# A nanobody against a death-on-curing family toxin

## The starting design and how it sat

The target was a bacterial death-on-curing family toxin from a type II toxin-antitoxin system, and the binder was a nanobody (VHH).

Target sequence: MKEPRWVPDQAVIAIHDELIAEHEGDSGLRDPGLLAASLARPKNVFTYTDNATLCDLAAAYAFGLAKNHAFVDGNKRIALAVIDVFLPSTARRLTPNSWNRC

Starting nanobody: EVQLVESGGGLVQPGGSLRLSCAASGYTVSDYYNGWYRQAPGKGREFVAAIDTDGNIYYADSVKGRFTISRDNSKNTVYLQMNSLRAEDTAVYYCAAYDIATLSGEYWGQGTQVTVSS

The predicted pose of the binder on its target:
């Protein structure tokens, strides 16, 4: 597959800040290196996995962000928000069978 | 089993230096994300420094230029060299290891006290 458009690190932080503003919780980055590791995970899957799909890359985003706990709070929420940004709705309409298999 | 044992804490005057050690067993330090965190009385735990599996190094802004993280793979040990210590560096210092490849969780030491006082 062609290299997808990755979600920029600063966009992840900005989305997280908005999510915390909507919910109770402490804003802020608990560990900047764990965030970097989380955001590298889908890029590594793209590079080292033959026939990786957009679903595989989205799963890598969500799993890393939810499990690495790079933020003080809201790690599961940011994981869901990032895959929503990463998986464009237009690509889902163009390839509905790919999305249904996620 | 994974175990982390911190040492090297103590009482030091402002401007002094300490070297913390984190002796690891049950894993190879170069295969894990290794970090130092600290907790002052009545405050939350905060990030200090980390070294990842690729050798990238991260510091909190409050310690950058004064603290140096390193690892010695032959001794399976992670170090934190703390120079130009200040009263606000007083805390319990914890080392931690995280398996970022398998996401199997975090492992923590029991902590070592650092006190900076005149």
């Amino acid at each position: 597959m062609k290299e997808p458009r990755w979600v920029p690190d600063q966009a992840v932080i900005a989305i997280h800040d908005e999510l915390i503003a909507e919910h109770e919780g402490d804003s802020g980055l608990r560990d900047p290196g764990l965030l970097a590791a989380s955001l590298a995970r889908p890029k590594n899957v793209f590079t080292y996995t033959d026939n990786a799909t957009l679903c595989d890359l989205a799963a890598a985003y969500a799993f890393g962000l939810a499990k690495n706990h790079a933020f003080v709070d809201g790690n599961k929420r940011i994981a869901l928000a990032v895959i929503d940004v990463f998986l464009p709705s237009t690509a889902r309409r163009l390839t509905p069978n790919s999305w249904n298999r996620c | 089993e994974v175990q982390l044992v911190e040492s090297g804490g103590g009482l030091v005057q402002p401007g002094g230096s300490l070297r913390l050690s984190c002796a690891a067993s049950g894993y190879t330090v170069s295969d894990y994300y290794n970090g130092w965190y600290r907790q002052a009385p009545g405050k939350g735990r905060e990030f200090v420094a980390a070294i990842d599996t690729d050798g990238n190094i991260y510091y909190a802004d409050s310690v950058k230029g004064r603290f140096t993280i390193s690892r010695d793979n032959s001794k399976n040990t992670v170090y934190l060299q703390m120079n130009s210590l200040r009263a606000e560096d007083t805390a319990v210092y914890y080392c931690a290891a995280y398996d970022i490849a398998t996401l199997s969780g975090e492992y923590w030491g029991q902590g070592t006290q650092v006190t900076v006082s005149s």

Residues are numbered sequentially along each chain, without an antibody numbering scheme. All structures and all gains or losses in binding described here came from computation, and none was checked by experiment.

The nanobody covered a target loop carrying Arg30 and Asp31, the helical stretch from Pro32 to Arg41, and a second helical patch around Phe63 and Lys67. Its Tyr33, in CDR1, and framework Tyr37 hydrogen-bonded to target Asp31, while framework Phe47 lay against Asp31 and Pro32. Tyr58, in CDR2, covered the start of the helix.

CDR3 supplied the rest. Its Tyr98 touched target Leu34, the backbones of Ile100 and Ala101 hydrogen-bonded to Arg41, Leu103 reached Arg41, Phe63 and Lys67, and Glu106 paired with Arg30. Each design was compared with the baseline, meaning the best design up to that point.

## Around the target's Arg30 loop and the start of the helix

The first design carried Tyr33Phe. The binder's tyrosine had rested against target Asp31, Gly33 and Leu34, hydrogen-bonding to Asp31 and to the backbone of Gly33 and Leu34. The calculation strongly disfavored the mutation, and no reliable binding pose emerged. Phenylalanine keeps the ring and lacks only the hydroxyl, which suggests that this position needed a polar group to meet the target's carboxylate and backbone.

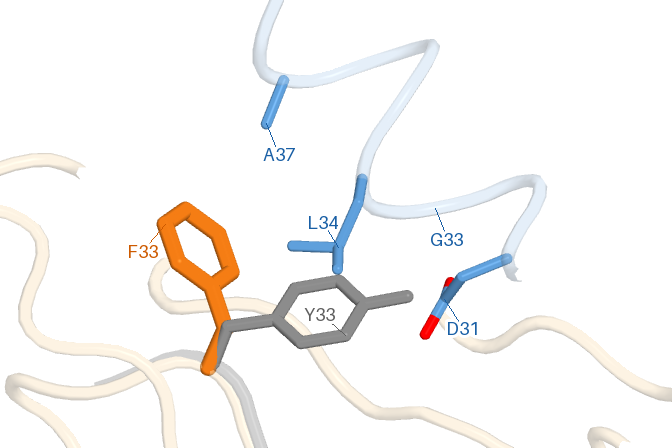
Tyr33Phe laid onto the baseline pose beside target Asp31, Gly33 and Leu34, with the old side chain in gray, the new one in orange and target residues in blue. In every panel, a dashed line is a polar contact in that particular model; a bond that most other predictions lack is treated as absent in the text.

Tyr33Ile replaced the same hydrogen-bonding ring with a branched aliphatic side chain. It too was strongly disfavored, leaving the nanobody without a dependable placement. Isoleucine has neither a flat face nor a side-chain donor for target Asp31, and hydrophobic bulk alone apparently could not stand in for them.

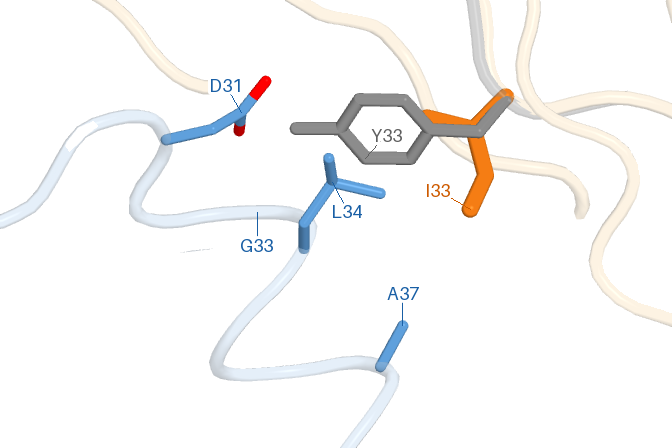
Tyr33Ile superimposed on the baseline pose near target Asp31, Gly33 and Leu34.

In CDR2, Tyr58Arg exchanged the ring that covered target Pro32, Gly33 and Ala36 for a long, positively charged side chain. The calculation came down heavily against it and could not settle on a complex. Proline, glycine and alanine form a low, uncharged surface, which probably suited a rigid ring better than a flexible arginine.

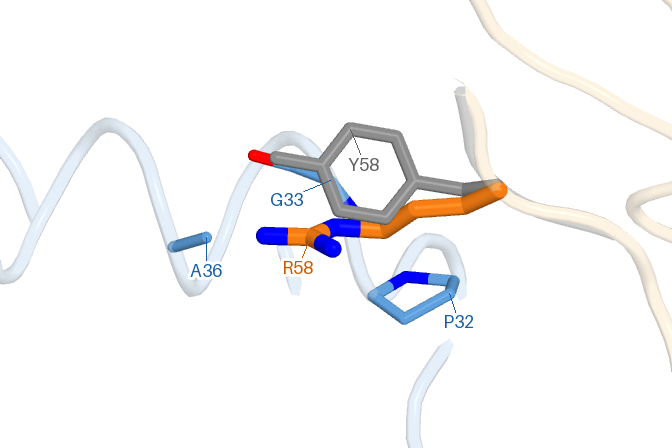
Tyr58Arg overlaid on the baseline pose at target Pro32, Gly33 and Ala36.

Glu106Phe put an aromatic ring where the binder's CDR3 had formed a salt bridge with target Arg30. This design was strongly disfavored, and its position on the target was uncertain. An aromatic ring can stack against arginine in principle, but here that seemed a poor substitute for a carboxylate able to reach the positive charge.

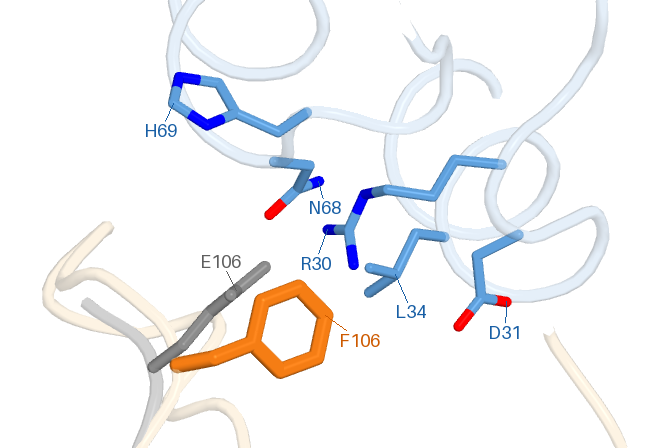
Glu106Phe placed on the baseline pose, with target Arg30, Asp31 and Leu34 among the residues drawn.

Tyr33His returned to the CDR1 tyrosine that bonded to target Asp31 and the backbone of Gly33 and Leu34. The calculation favored it, and it became the baseline. Histidine kept the hydrogen bond to Asp31 and still lay against Asp31, Gly33 and Leu34, although the bonds to the backbone were gone. Those were evidently dispensable, and the feature shared with tyrosine was a ring able to hydrogen-bond to Asp31. The smaller ring may have fitted more comfortably, but the contacts did not establish why it did better.

Elsewhere in this new baseline, the binder's Ile100 touched target Ala37 and its Tyr98 hydrogen-bonded to Arg30, while Tyr58 no longer reached Ala36.

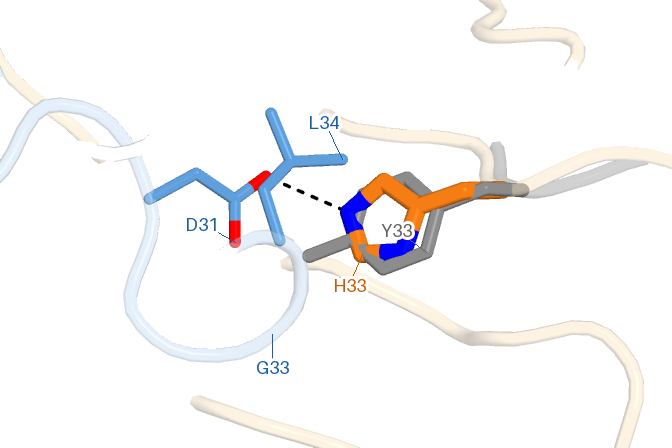
Tyr33His next to target Asp31, Gly33 and Leu34.

## CDR3 at Arg41, and CDR1 at Asp31

Ala101Val enlarged a CDR3 residue that had met the target only through a backbone hydrogen bond to Arg41. It was neither favored nor disfavored, so alanine stayed. Valine preserved that bond, and the binder's Tyr58 regained contact with target Ala36. Since the interaction at 101 belonged to the main chain, the extra methyl groups probably had little to contribute.

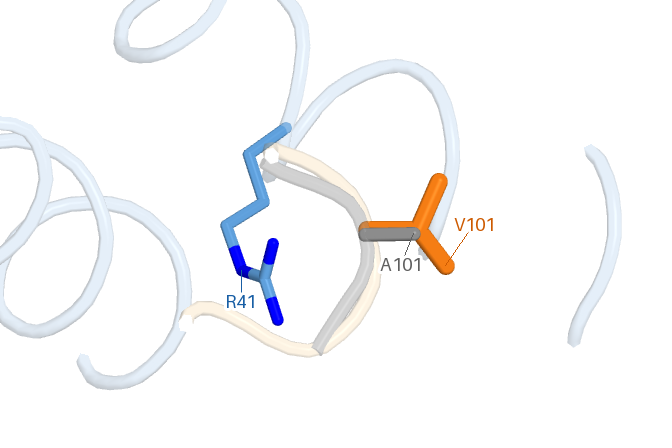
Ala101Val beside target Arg41.

Leu103Gln introduced an amide where the binder's leucine had nestled against target Arg41, Phe63 and Lys67. The mutation was disfavored by the calculation. Glutamine still touched Phe63 and Lys67 and added a hydrogen bond to Asn68, but it lost contact with Arg41. Arginine and lysine have long hydrocarbon stems, which together with Phe63 can present a fairly nonpolar surface. The new bond likely failed to repay the loss of leucine's fit there.

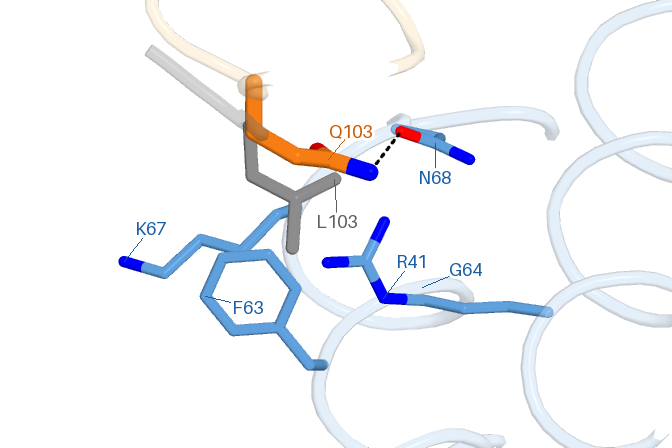
Leu103Gln among target Arg41, Phe63, Lys67 and Asn68.

His33Met substituted a flexible thioether for the imidazole that bonded to target Asp31 and lay over Gly33 and Leu34. The calculation strongly disfavored this design and found no convincing way to dock it. Like phenylalanine and isoleucine, methionine cannot donate a side-chain hydrogen bond, which strengthened the inference that Asp31 needed a partner at this position.

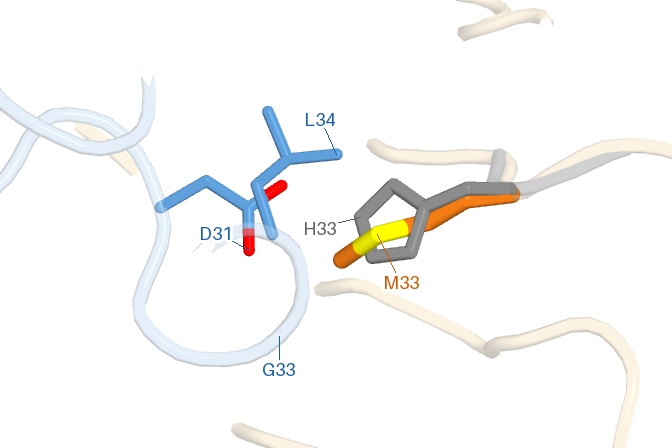
His33Met mapped onto the baseline pose near target Asp31, Gly33 and Leu34.

Leu103Glu placed a negative charge in the site that leucine occupied between target Arg41, Phe63 and Lys67. The result was disfavored. Glutamate touched Phe63 and Lys67 but formed no salt bridge with either basic residue, and it lost contact with Arg41. The binder's Ile100 also lost its backbone bond to Arg41, while Tyr98 gave up its bond to Arg30, bonded to the Lys67 backbone and touched Asn68. CDR3 appeared to have shifted, perhaps because a carboxylate sat poorly against the nonpolar parts of these residues.

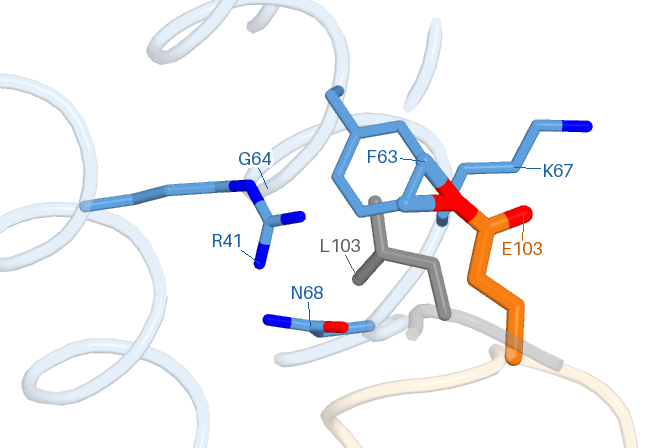
Leu103Glu with target Arg41, Phe63, Lys67 and Asn68.

Leu103Tyr offered the same Arg41, Phe63 and Lys67 patch a larger, aromatic side chain in place of leucine. The calculation disfavored it as well. Tyrosine kept contact with all of these target residues and hydrogen-bonded to Arg41, but the backbone bond from the binder's Ile100 to Arg41 disappeared. Every replacement at 103 had thus disturbed some interaction with Arg41. A compact, nonpolar leucine seemed best able to fill the site while leaving that arginine engaged with the CDR3 backbone.

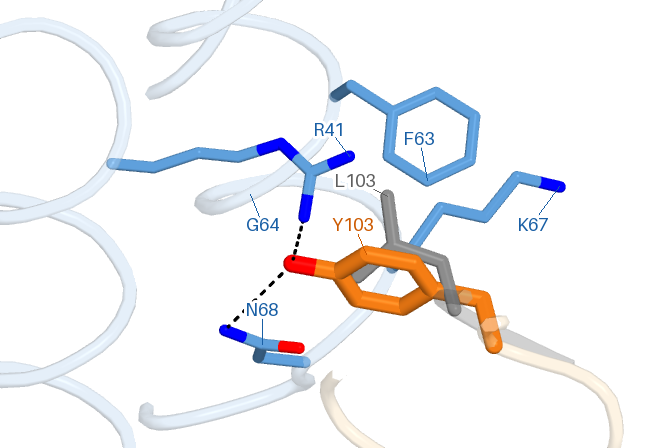
Leu103Tyr alongside target Arg41, Phe63 and Lys67.

## Along the helix from Pro32 to Arg41

Ile100Leu moved the branch point of a CDR3 residue that touched target Ala37 and bonded to Arg41 through its backbone. The calculation showed no clear preference, and isoleucine was retained. Leucine kept the backbone bond and traded Ala37 for contacts with Leu34 and Asn68. The site apparently accepted either arrangement of a medium-sized aliphatic group.

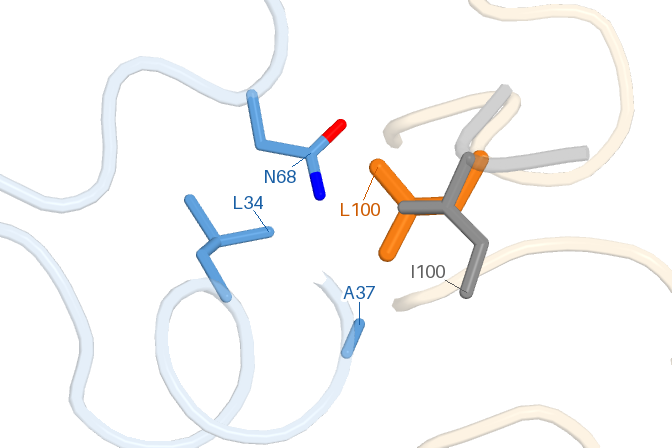
Ile100Leu near target Leu34, Ala37 and Asn68.

Tyr58Ile swapped the CDR2 ring, which in this baseline lay over target Pro32 and Gly33, for a shorter, branched side chain. It was heavily disfavored, with no trustworthy model of the complex. Isoleucine preserved hydrophobicity, so the loss more plausibly reflected the tyrosine's reach and flat shape, or possibly its hydroxyl.

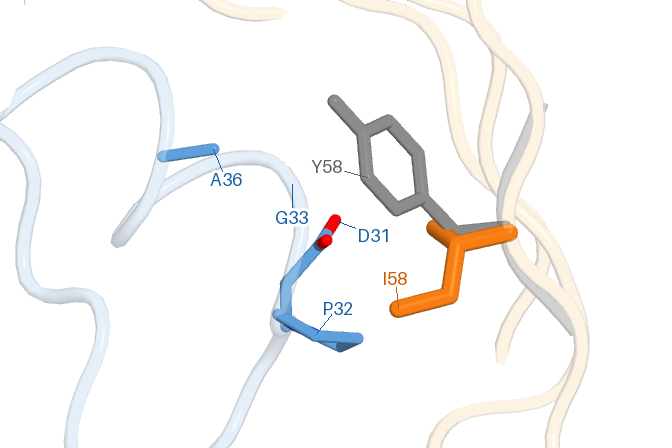
Tyr58Ile set onto the baseline pose at target Pro32, Gly33 and Ala36.

Ile100Trp brought an indole to the position whose side chain had met target Ala37 and whose backbone had bonded to Arg41. The calculation strongly disfavored the change and produced no well-defined pose. Tryptophan may have been too large for a space that accommodated isoleucine and leucine, and crowding there could have pushed the loop away from Arg41.

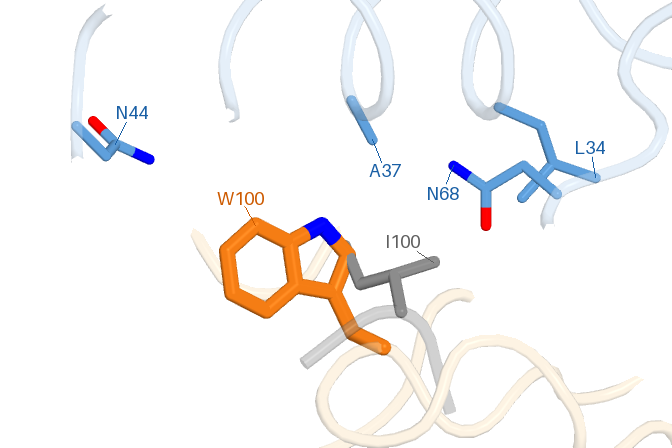
Ile100Trp with target Leu34, Ala37, Asn44 and Asn68.

With Ile100Asn, the aliphatic group against target Ala37 became a small amide. This was disfavored, though less severely than tryptophan. The backbone bond to Arg41 survived and asparagine gained a hydrogen bond to Asn68, but the Ala37 contact was lost. Leucine had also left Ala37 without penalty, so the likelier cost was giving up nonpolar contact altogether. As with glutamine at 103, bonding to Asn68 did not compensate.

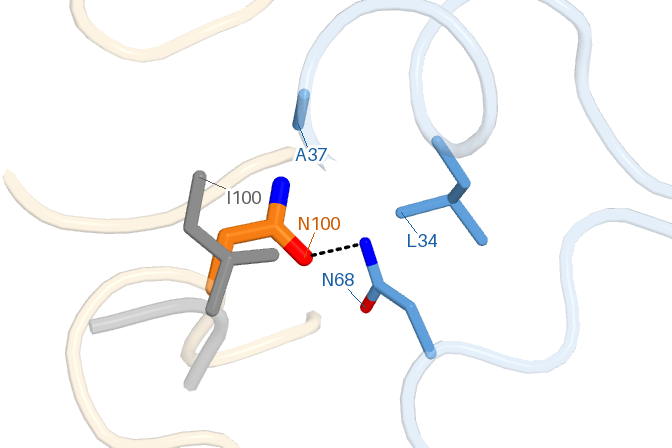
Ile100Asn beside target Leu34, Ala37 and Asn68.

## The Arg30 side and neighboring contacts

Glu106Asp kept the negative charge of the binder residue paired with target Arg30 and shortened its side chain by one methylene. It was strongly disfavored by the calculation. Aspartate made no persistent contact with the target, and a regained contact between the binder's Tyr58 and target Ala36 did not offset this. Taken with the phenylalanine result, this suggested that the position needed both the charge and enough length to deliver it to Arg30.

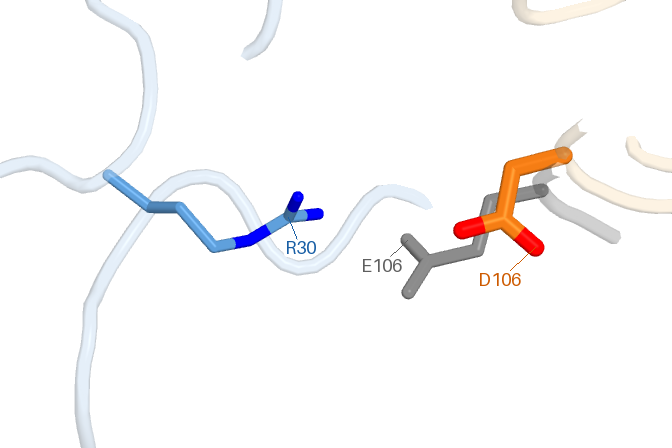
Glu106Asp and target Arg30.

Tyr58Leu tried another aliphatic shape in place of the ring over target Pro32 and Gly33. The calculation again came out strongly against the mutation, and the nanobody could not be placed with confidence. Arginine, isoleucine and leucine all lack an aromatic face, which is well suited to lying against proline and the exposed backbone at glycine. That was the simplest reading, although no other aromatic residue was tried here.

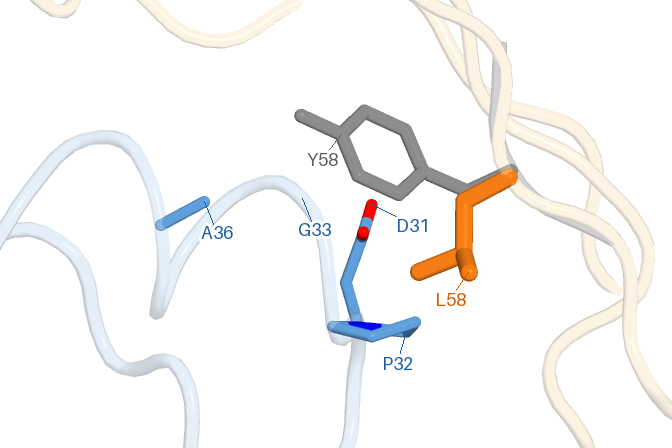
Tyr58Leu superimposed on the baseline pose near target Pro32, Gly33 and Ala36.

Tyr98Phe removed the hydroxyl from a CDR3 ring that touched target Leu34 and hydrogen-bonded to Arg30. This mutation was favored and joined His33 in the baseline. Phenylalanine kept the Leu34 contact and gave up the hydrogen bond, while the binder's Glu106 continued to pair with Arg30. The hydroxyl may have cost more to desolvate than its bond returned. The same substitution had been strongly disfavored at binder position 33, so the value of a hydroxyl depended on its surroundings.

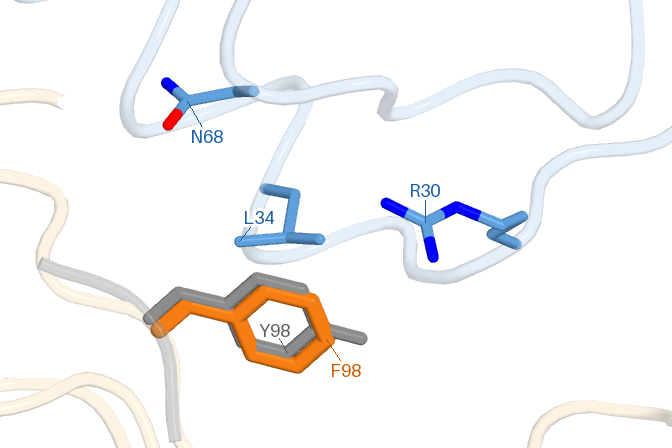
Tyr98Phe among target Arg30, Leu34 and Asn68.

Ala101Val was then made on the baseline containing Phe98, where alanine still bonded to target Arg41 through its backbone. The prediction was essentially unchanged, and alanine was kept. Valine maintained the same bond and added no target contact of its own, again suggesting that the choice between these side chains mattered little.

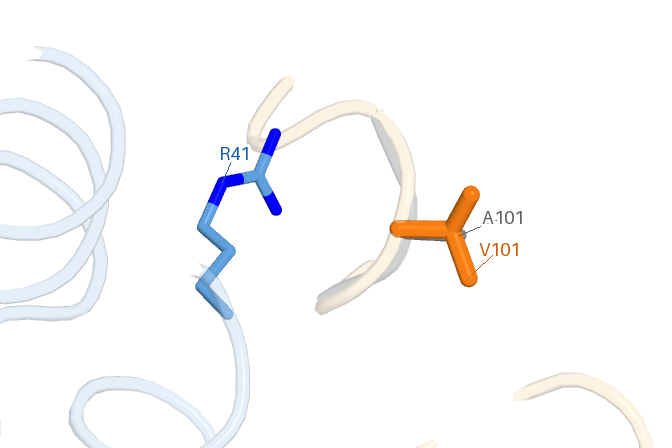
Ala101Val next to target Arg41.

## What the target asks of a binder

The best design overall was Tyr33His + Tyr98Phe. The calculation strongly favored it over the starting nanobody, although confidence in its predicted interface was only moderate.

Final nanobody: EVQLVESGGGLVQPGGSLRLSCAASGYTVSDYHNGWYRQAPGKGREFVAAIDTDGNIYYADSVKGRFTISRDNSKNTVYLQMNSLRAEDTAVYYCAAFDIATLSGEYWGQGTQVTVSS

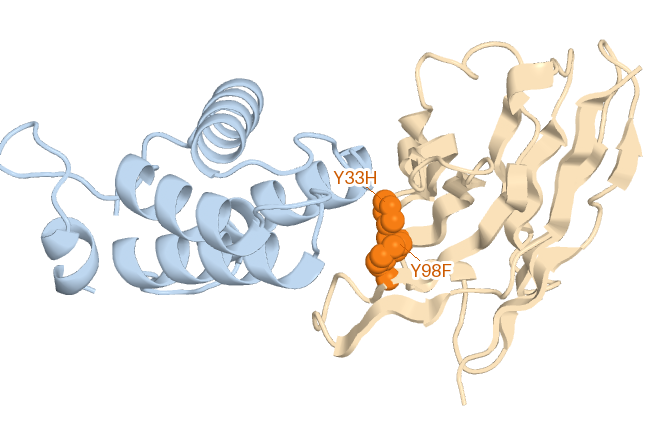
The final complex, with the target in pale blue, the binder in pale orange and the side chains that differ from the start as orange spheres.

At the target's loop, the predictions favored specific polar partners. Binder position 33 did best with a ring able to hydrogen-bond to Asp31, with histidine ahead of tyrosine, and position 106 needed the charge and reach of glutamate to meet Arg30. Framework Tyr37 and Phe47 also contacted Asp31 in the final model, but neither was varied.

Across the helices, the predictions favored well-fitting rings and nonpolar groups: tyrosine at 58 over target Pro32 and Gly33, phenylalanine at 98 against Leu34, isoleucine or leucine at 100, and leucine at 103 against Arg41, Phe63 and Lys67. The backbones of 100 and 101 held Arg41 in the best designs, and alanine and valine served about equally at 101.

The predictions argued against nonpolar side chains at 33, nonaromatic replacements at 58, a shorter or uncharged residue at 106, and tryptophan at 100. They also disfavored trading the aliphatic side chains at 100 and 103 for polar or charged ones, even where the replacement made a new hydrogen bond.